Side-chain swaps in a nanobody against a Nostoc phage protein

Target, a phage protein from an unclassified Nostoc (possibly a single domain): MKIPNQLEFKGNTIEAHENHKGFEIIVTYYQPDPYDVGSYIYYIRNSSLELVVDSYKDRSYGEESLEKALNYARFTIENHLIEY

Starting nanobody (VHH): EVQLQASGGGFVQPGGSLRLSCAASGYSISDFNVGWFRQAPGKEREFVSAISSGGGGKTYYADSVKGRFTISRDNSKNTVYLQMNSLRAEDTATYYCAPEVPGLLPGTRLKDGYWGQGTQVTVSS

Predicted complex (target, then binder):
């Protein structure tokens, strides 16, 4: 274990954490039933650390892979969001 | 930059049908989720339907349109369609096609042109 403090977001372990074009992307793995396939949930925060995208809110679109979650988060930032 | 253009609106009697088109440029229509939204005068914009990214594309519908509206994607024409059947007066609105960003939170600033131009659908006796 590289860092003793937990790296969790909304109660799930962070699988990826990156800065992209001034935004913060956080991806967690969500598996409420250990006998089912889980999904990767991405979150985007602006430069003021305000959450602007929660891919789980109201509907779980959950991505099937970490790479897909990161790619879609990056696409969203690049094409749809602006910083203040 | 993603550009989406809605078209195909018009006047129709209750019970009638219309097919709206959402043509994309700048990106393949399968690279991102595409949604249909509508706004009637004096009301807030509301979700109508969406099709997810990817070749197969999962479809989603608001309860008020389930069974009447069908969303589809034609990758060869880089276009998403909304087939609207059994139209009702309450379906009267300006319809927009736009990227559908799952979990987009209220107050988030979006790039200019995100909503684009809408197409008017009027259902009247």
């Amino acid at each position: 274990m590289k860092i003793p403090n937990q790296l969790e977001f909304k109660g799930n372990t962070i699988e990826a954490h990156e800065n992209h074009k001034g935004f913060e992307i956080i991806v967690t793995y969500y598996q409420p039933d250990p006998y089912d396939v889980g999904s990767y949930i991405y979150y985007i925060r602006n430069s003021s650390l305000e959450l602007v995208v929660d891919s789980y809110k109201d509907r779980s679109y959950g991505e099937e892979s970490l790479e897909k979650a990161l790619n879609y988060a990056r696409f969203t930032i690049e094409n749809h969001l602006i910083e203040y | 930059e993603v550009q989406l253009q809605a078209s195909g609106g018009g006047f129709v009697q209750p019970g009638g049908s219309l097919r709206l088109s959402c043509a994309a440029s700048g990106y393949s229509i399968s690279d991102f989720n595409v949604g249909w939204f509508r706004q009637a005068p004096g009301k807030e914009r509301e979700f109508v339907s969406a099709i997810s990214s990817g070749g197969g594309g999962k479809t989603y519908y608001a309860d008020s349109v389930k069974g009447r509206f069908t969303i589809s994607r034609d990758n060869s024409k880089n276009t998403v369609y909304l087939q609207m059947n059994s139209l009702r007066a309450e379906d009267t609105a300006t319809y927009y096609c736009a990227p559908e960003v799952p979990g987009l939170l209220p107050g988030t600033r979006l790039k200019d042109g995100y909503w684009g131009q809408g197409t008017q659908v009027t259902v009247s006796s």

The site took in target helix residues Y72, F75, T76, N79 and H80, the strand V52 to D54, and loops carrying R59, Y61, E63 and I82. The binder's CDR1 lay against the helix, while CDR3 made backbone hydrogen bonds with target V52, D54, H80 and I82. Numbering is sequential along each chain, not by an antibody scheme. Nothing here was measured; all structures and outcomes were computed. Each mutant was compared with the template, the best design up to that point.

The Y27H/F32Y mutant was predicted to bind more weakly than the template. Both original rings had rested on target F75, and Y27 had hydrogen-bonded to target N79. The mutant could not be placed reliably, so the two swaps could not be told apart.

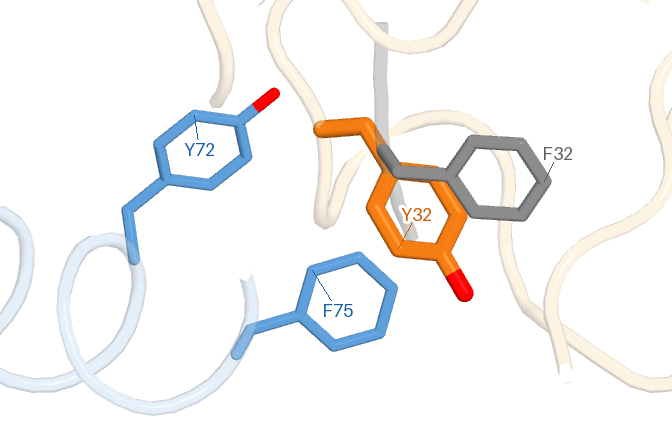
F32Y beside target Y72 and F75, with the old side chain gray, the new one orange and target residues blue. These views use one predicted model apiece and draw its polar contacts as dashes; a bond that most other predictions lack is treated as absent in the text.

With T108I/R109G, the modelled hold on the target loosened. T108 had hydrogen-bonded to the target's V52 backbone, and R109 had lain along target I82 and Y84. No dependable pose emerged, but isoleucine lacks the hydroxyl and glycine the whole side chain, and either loss could have mattered.

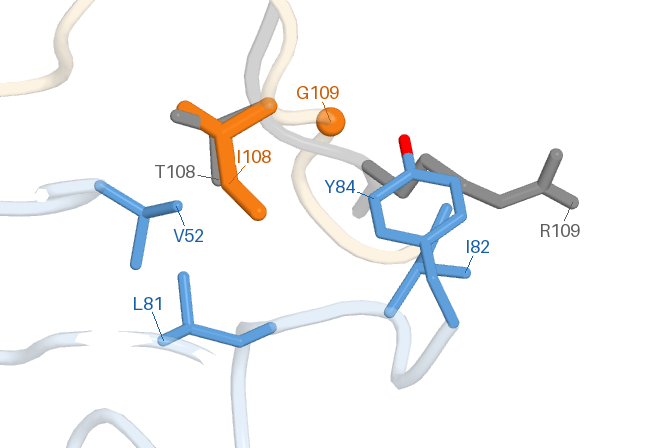
T108I/R109G with target V52, L81, I82 and Y84.

The P102Y/L104Y mutant's predicted grip was looser than the template's. P102 had touched target Y61, while L104 only grazed target V52, V53 and L81. The binding mode became uncertain; two large rings may have crowded this turn of CDR3.

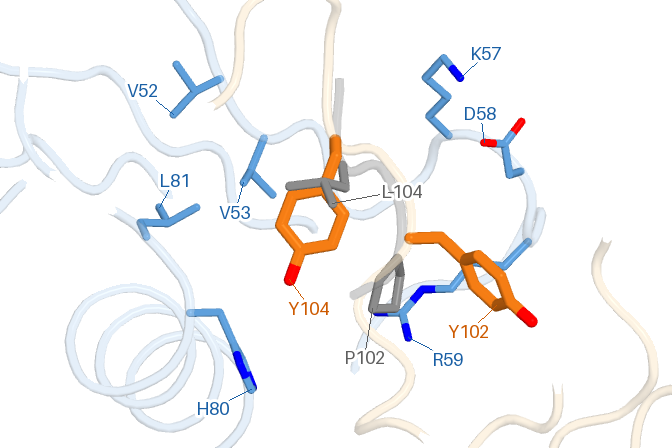
P102Y/L104Y near target V52, V53, R59 and L81.

For G103T, the computed consequence for complex formation was a loss. G103 had paired its backbone with that of target D54. The mutant had no trustworthy pose, perhaps because a branched side chain could not fit so near the strand.

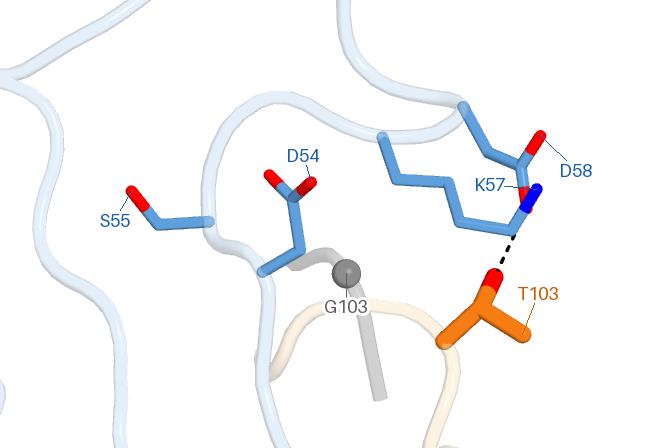
G103T with target D54, S55, K57 and D58.

N33F/E100L was flagged as a possible loss of predicted affinity. N33 had sat against target Y72, and E100 had hydrogen-bonded to target Y61. Both became hydrophobic, but with no credible placement, neither swap could be singled out.

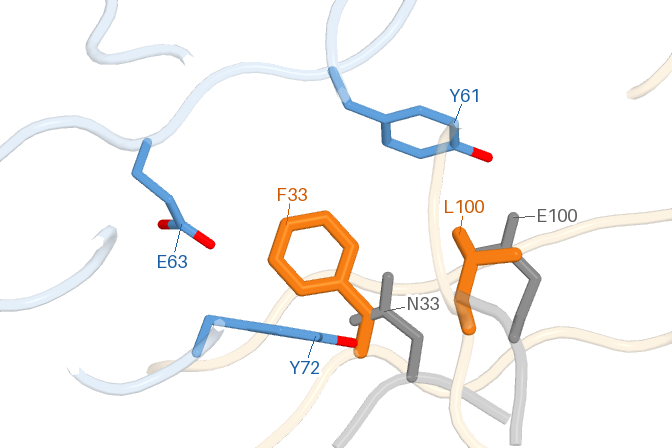
N33F/E100L with target Y61, E63 and Y72.

E100H/K111W left the nanobody about as good a binder in the prediction, and the template stayed. H100 still touched target Y61, without the hydrogen bond. W111 kept its contact and backbone pairing with target H80 but gave up the lysine's contacts with target E78, N79 and I82. Those contacts may have been dispensable, or the swaps may have offset each other.

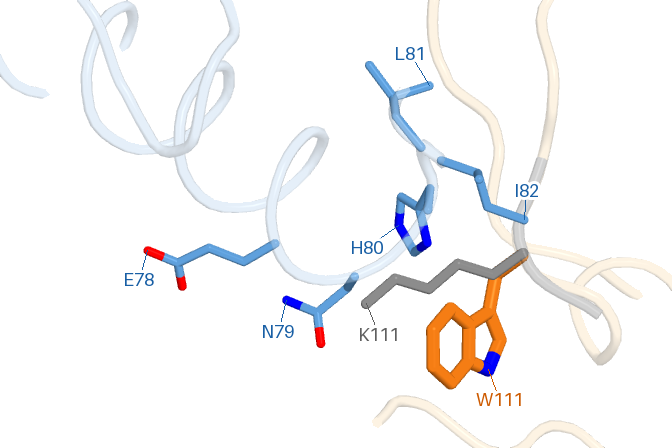
K111W with target E78, N79, H80, L81 and I82.

The Y27H/V101H mutant was expected to bind more weakly. Besides altering the ring on target F75, it put a larger, polar group where V101 had nestled among target V53, T76 and H80. No reliable pose resulted, and either histidine could have been responsible.

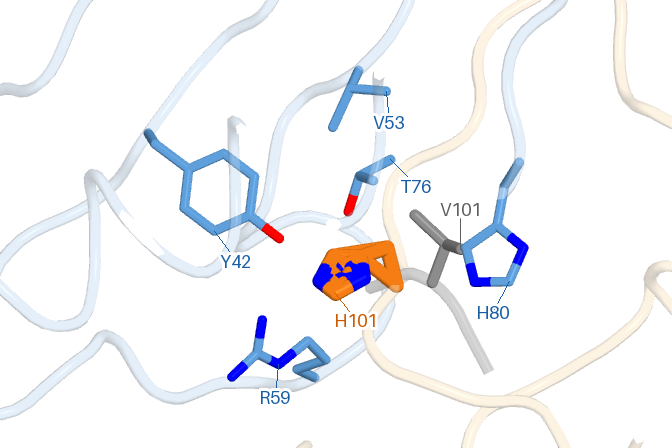
V101H near target V53, T76 and H80.

With V101I/L105T, the predicted hold tightened greatly, and this became the template. I101 met the same target residues as valine, plausibly filling the space better with its extra carbon. T105 kept the backbone pairing with target V52 and traded leucine's broad contact for a hydrogen bond to the target's L51 backbone. Elsewhere, binder S53 gained a hydrogen bond to target Y72, while binder N33 and T108 lost theirs. The credit belonged to the pair.

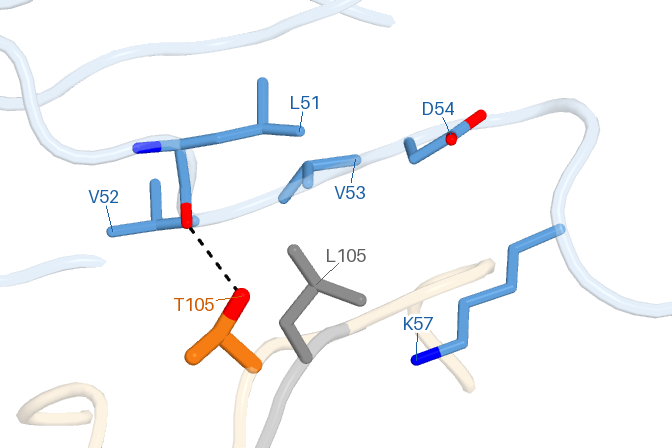
L105T along target L51, V52, V53, D54 and K57.

The S53Y mutant's modelled grip was tighter, and it became the template. In CDR2, the serine had only hydrogen-bonded to target Y72. Tyrosine lay against that ring and reached target E63 with its hydroxyl, apparently suiting a patch both aromatic and acidic. Binder F32 also came onto target Y72, and binder N33 regained its backbone hydrogen bond there.

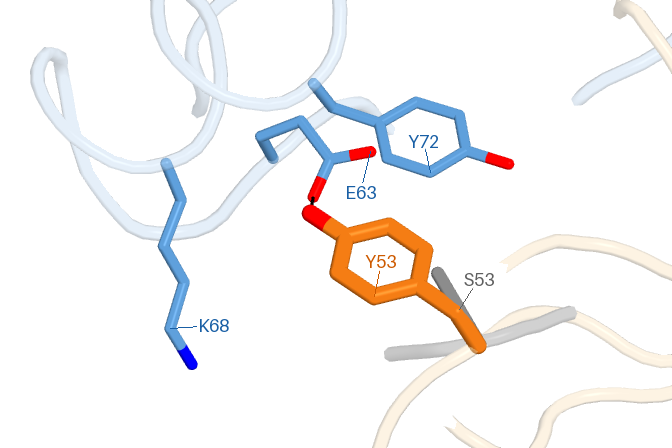
S53Y with target E63, K68 and Y72.

For L104G, the computed consequence was a large loss. The leucine had only brushed target V52, V53 and L81, yet without it the binder had no well-defined pose. Such light contact did not explain the result; the side chain may have supported the shape of CDR3.

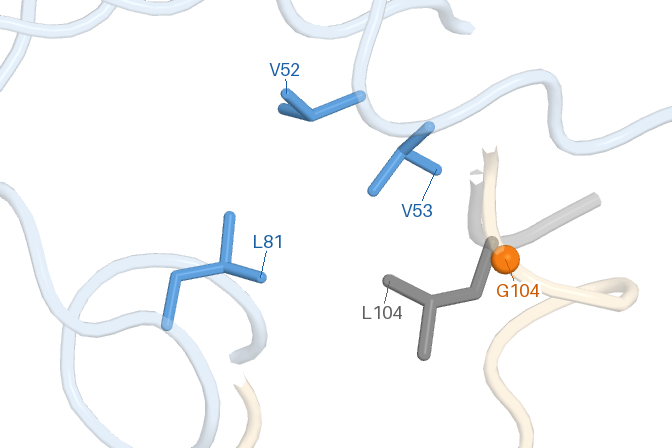
L104G with target V52, V53 and L81.

E100W was flagged as a possible gain in predicted affinity and was carried forward. In the template, E100 had formed a salt bridge with target R59. Tryptophan instead lay against target R59 and Y61, and a broad ring beside arginine and tyrosine seemed worth more than the charge pair. Binder N33 gained a hydrogen bond to target Y61, and framework F47 reached target R59.

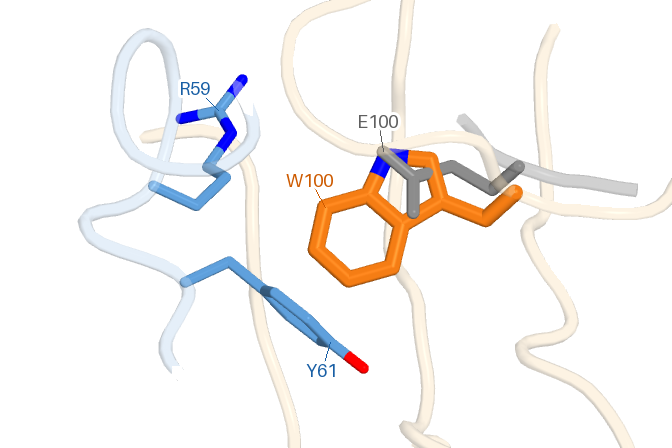
E100W with target R59 and Y61.

G107N/R109N left a far weaker binder in the model. G107 had skimmed target Y84, and N107 made no lasting contact. N109 still touched target I82 and Y84 and paired with the I82 backbone, losing only a backbone hydrogen bond to Y84. These changes seemed too small to explain the drop.

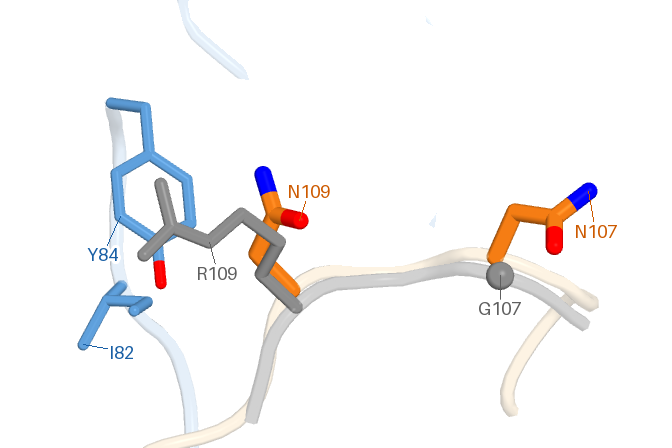
G107N/R109N with target I82 and Y84.

The I101Y mutant was predicted to bind far more weakly. Tyrosine kept target T76 and H80, hydrogen-bonded to the latter and reached target Y72 and F75, but lost target V53. As with histidine earlier, a ring seemed a poor match for a hollow that took valine or isoleucine.

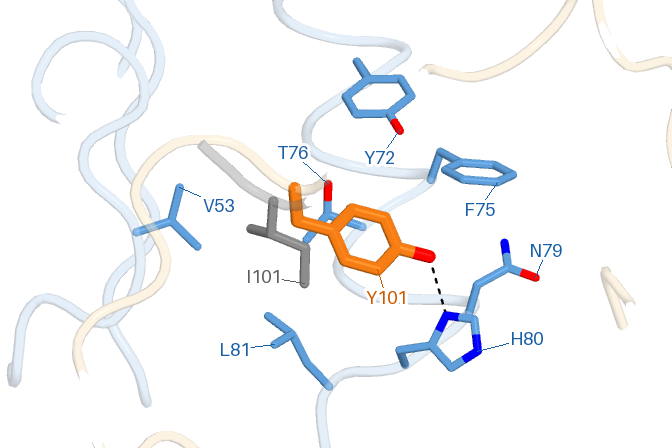
I101Y near target V53, Y72, F75, T76 and H80.

With G103A, the computed hold loosened sharply. The backbone pairing with target D54 survived, and alanine touched target D54 and Y61. However, binder N33 left target Y61 and binder F47 left target R59, suggesting that even a methyl group disturbed the fit.

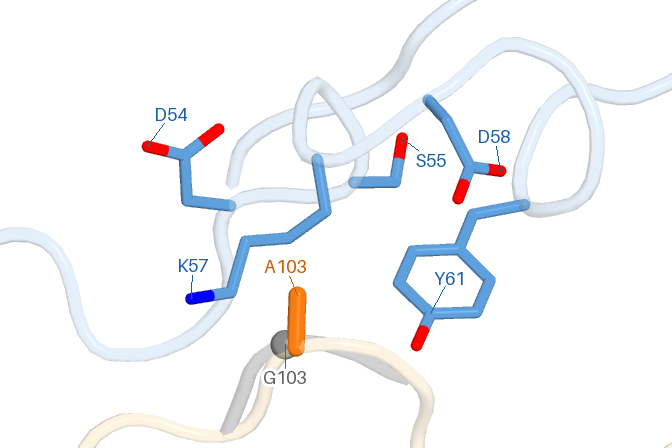
G103A near target D54, S55 and Y61.

The Y53D/G103P mutant's predicted grip was far looser. Aspartate replaced the ring on target Y72 with a negative charge near target E63. Proline removed the backbone NH at a position that had paired with target D54. Either could have hurt, and no convincing pose was found.

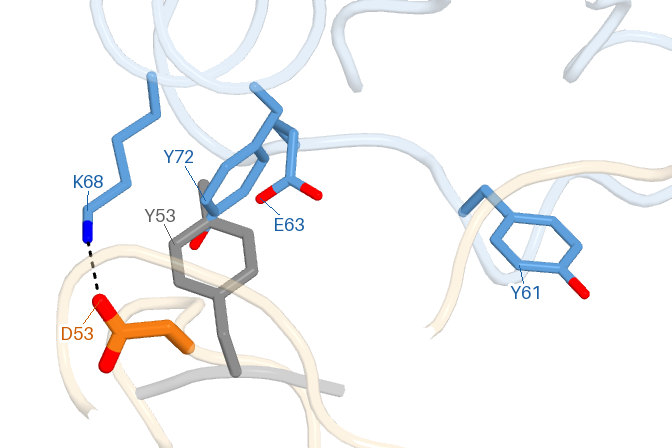
Y53D with target Y61, E63, K68 and Y72.

For L104S, the modelled consequence was a large loss. Serine still grazed target V52 and V53 but not L81. Neighbouring T105 lost its side-chain hydrogen bonds to the target's L51 and V52 backbone, although binder T108 regained one to V52. This again suggested that leucine helped position the loop.

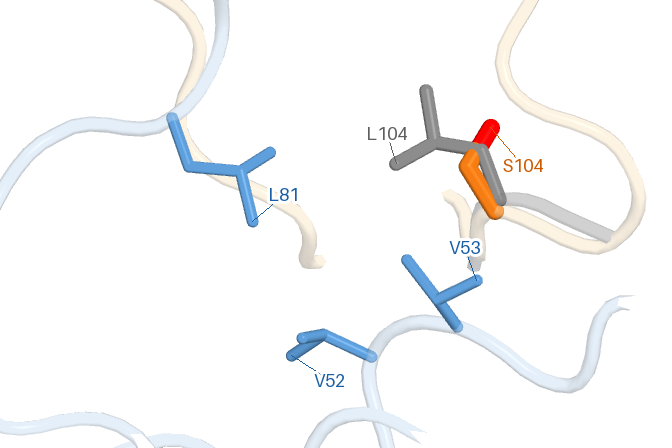
L104S with target V52, V53 and L81.

T105Y/D112K was flagged as a possible gain in predicted affinity and became the template. Y105 gave up threonine's side-chain hydrogen bonds, kept the backbone pairing with target V52, and spread over target L51 to D54 and K57. D112 had made no lasting contact, and K112 just brushed target I82. The ring looked the likelier contributor, though the swaps came together.

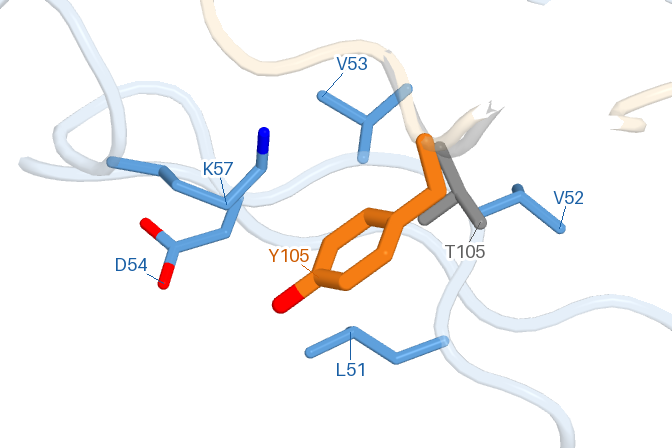
T105Y along target L51, V52, V53, D54 and K57.

Y105S left a far weaker binder in the prediction. Serine hydrogen-bonded to the target's L51 backbone and still paired with and touched target V52, but the wider coverage vanished, and binder Y60 left target Y61. With K112 unchanged, this supported the ring's value over a small hydroxyl side chain.

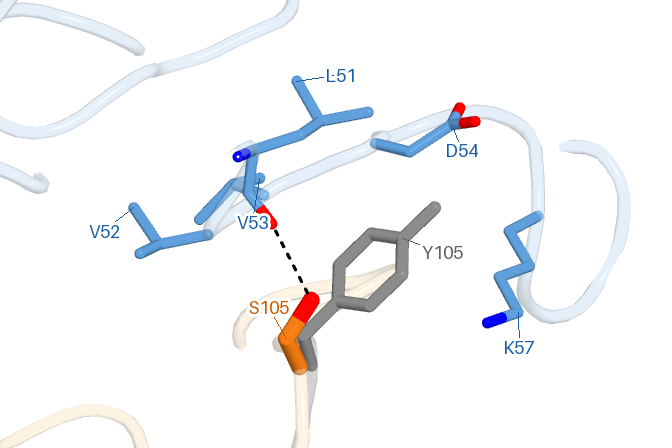
Y105S along target L51, V52, V53, D54 and K57.

The best design overall carried S53Y/E100W/V101I/L105Y/D112K. It was predicted to bind far better than the starting nanobody, with a confidently modelled interface.

Final nanobody: EVQLQASGGGFVQPGGSLRLSCAASGYSISDFNVGWFRQAPGKEREFVSAISYGGGGKTYYADSVKGRFTISRDNSKNTVYLQMNSLRAEDTATYYCAPWIPGLYPGTRLKKGYWGQGTQVTVSS

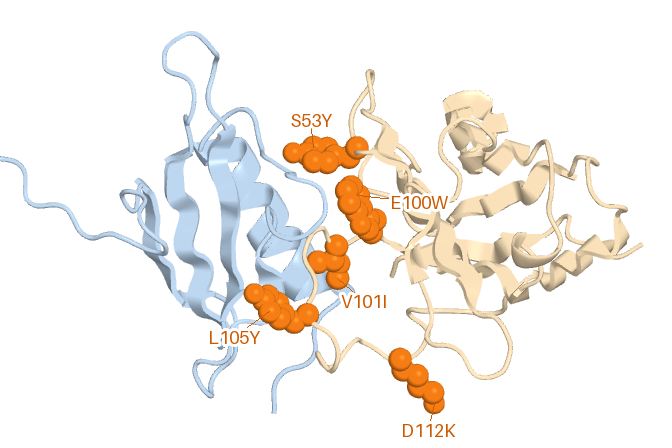
The final complex, with the target pale blue, the binder pale orange and side chains that differ from the start as orange spheres.

Taken together, the predictions favored a CDR3 paired with the target backbone at V52, D54, H80 and I82, with aromatic side chains around it. On the binder, these were tyrosine at 53 for target Y72 and E63, tryptophan at 100 for target R59 and Y61, and tyrosine at 105 along target L51 to D54. Binder position 101 suited a branched aliphatic residue, isoleucine in the best design, among target V53, T76 and H80. Binder Y27, F32, N33 and R109 also stayed in the interface, though none was tested alone, and position 111 appeared more tolerant. The predictions argued against a ring at binder position 101, replacing G103 even with alanine, shrinking L104 despite its faint contact, and trading Y105 for serine.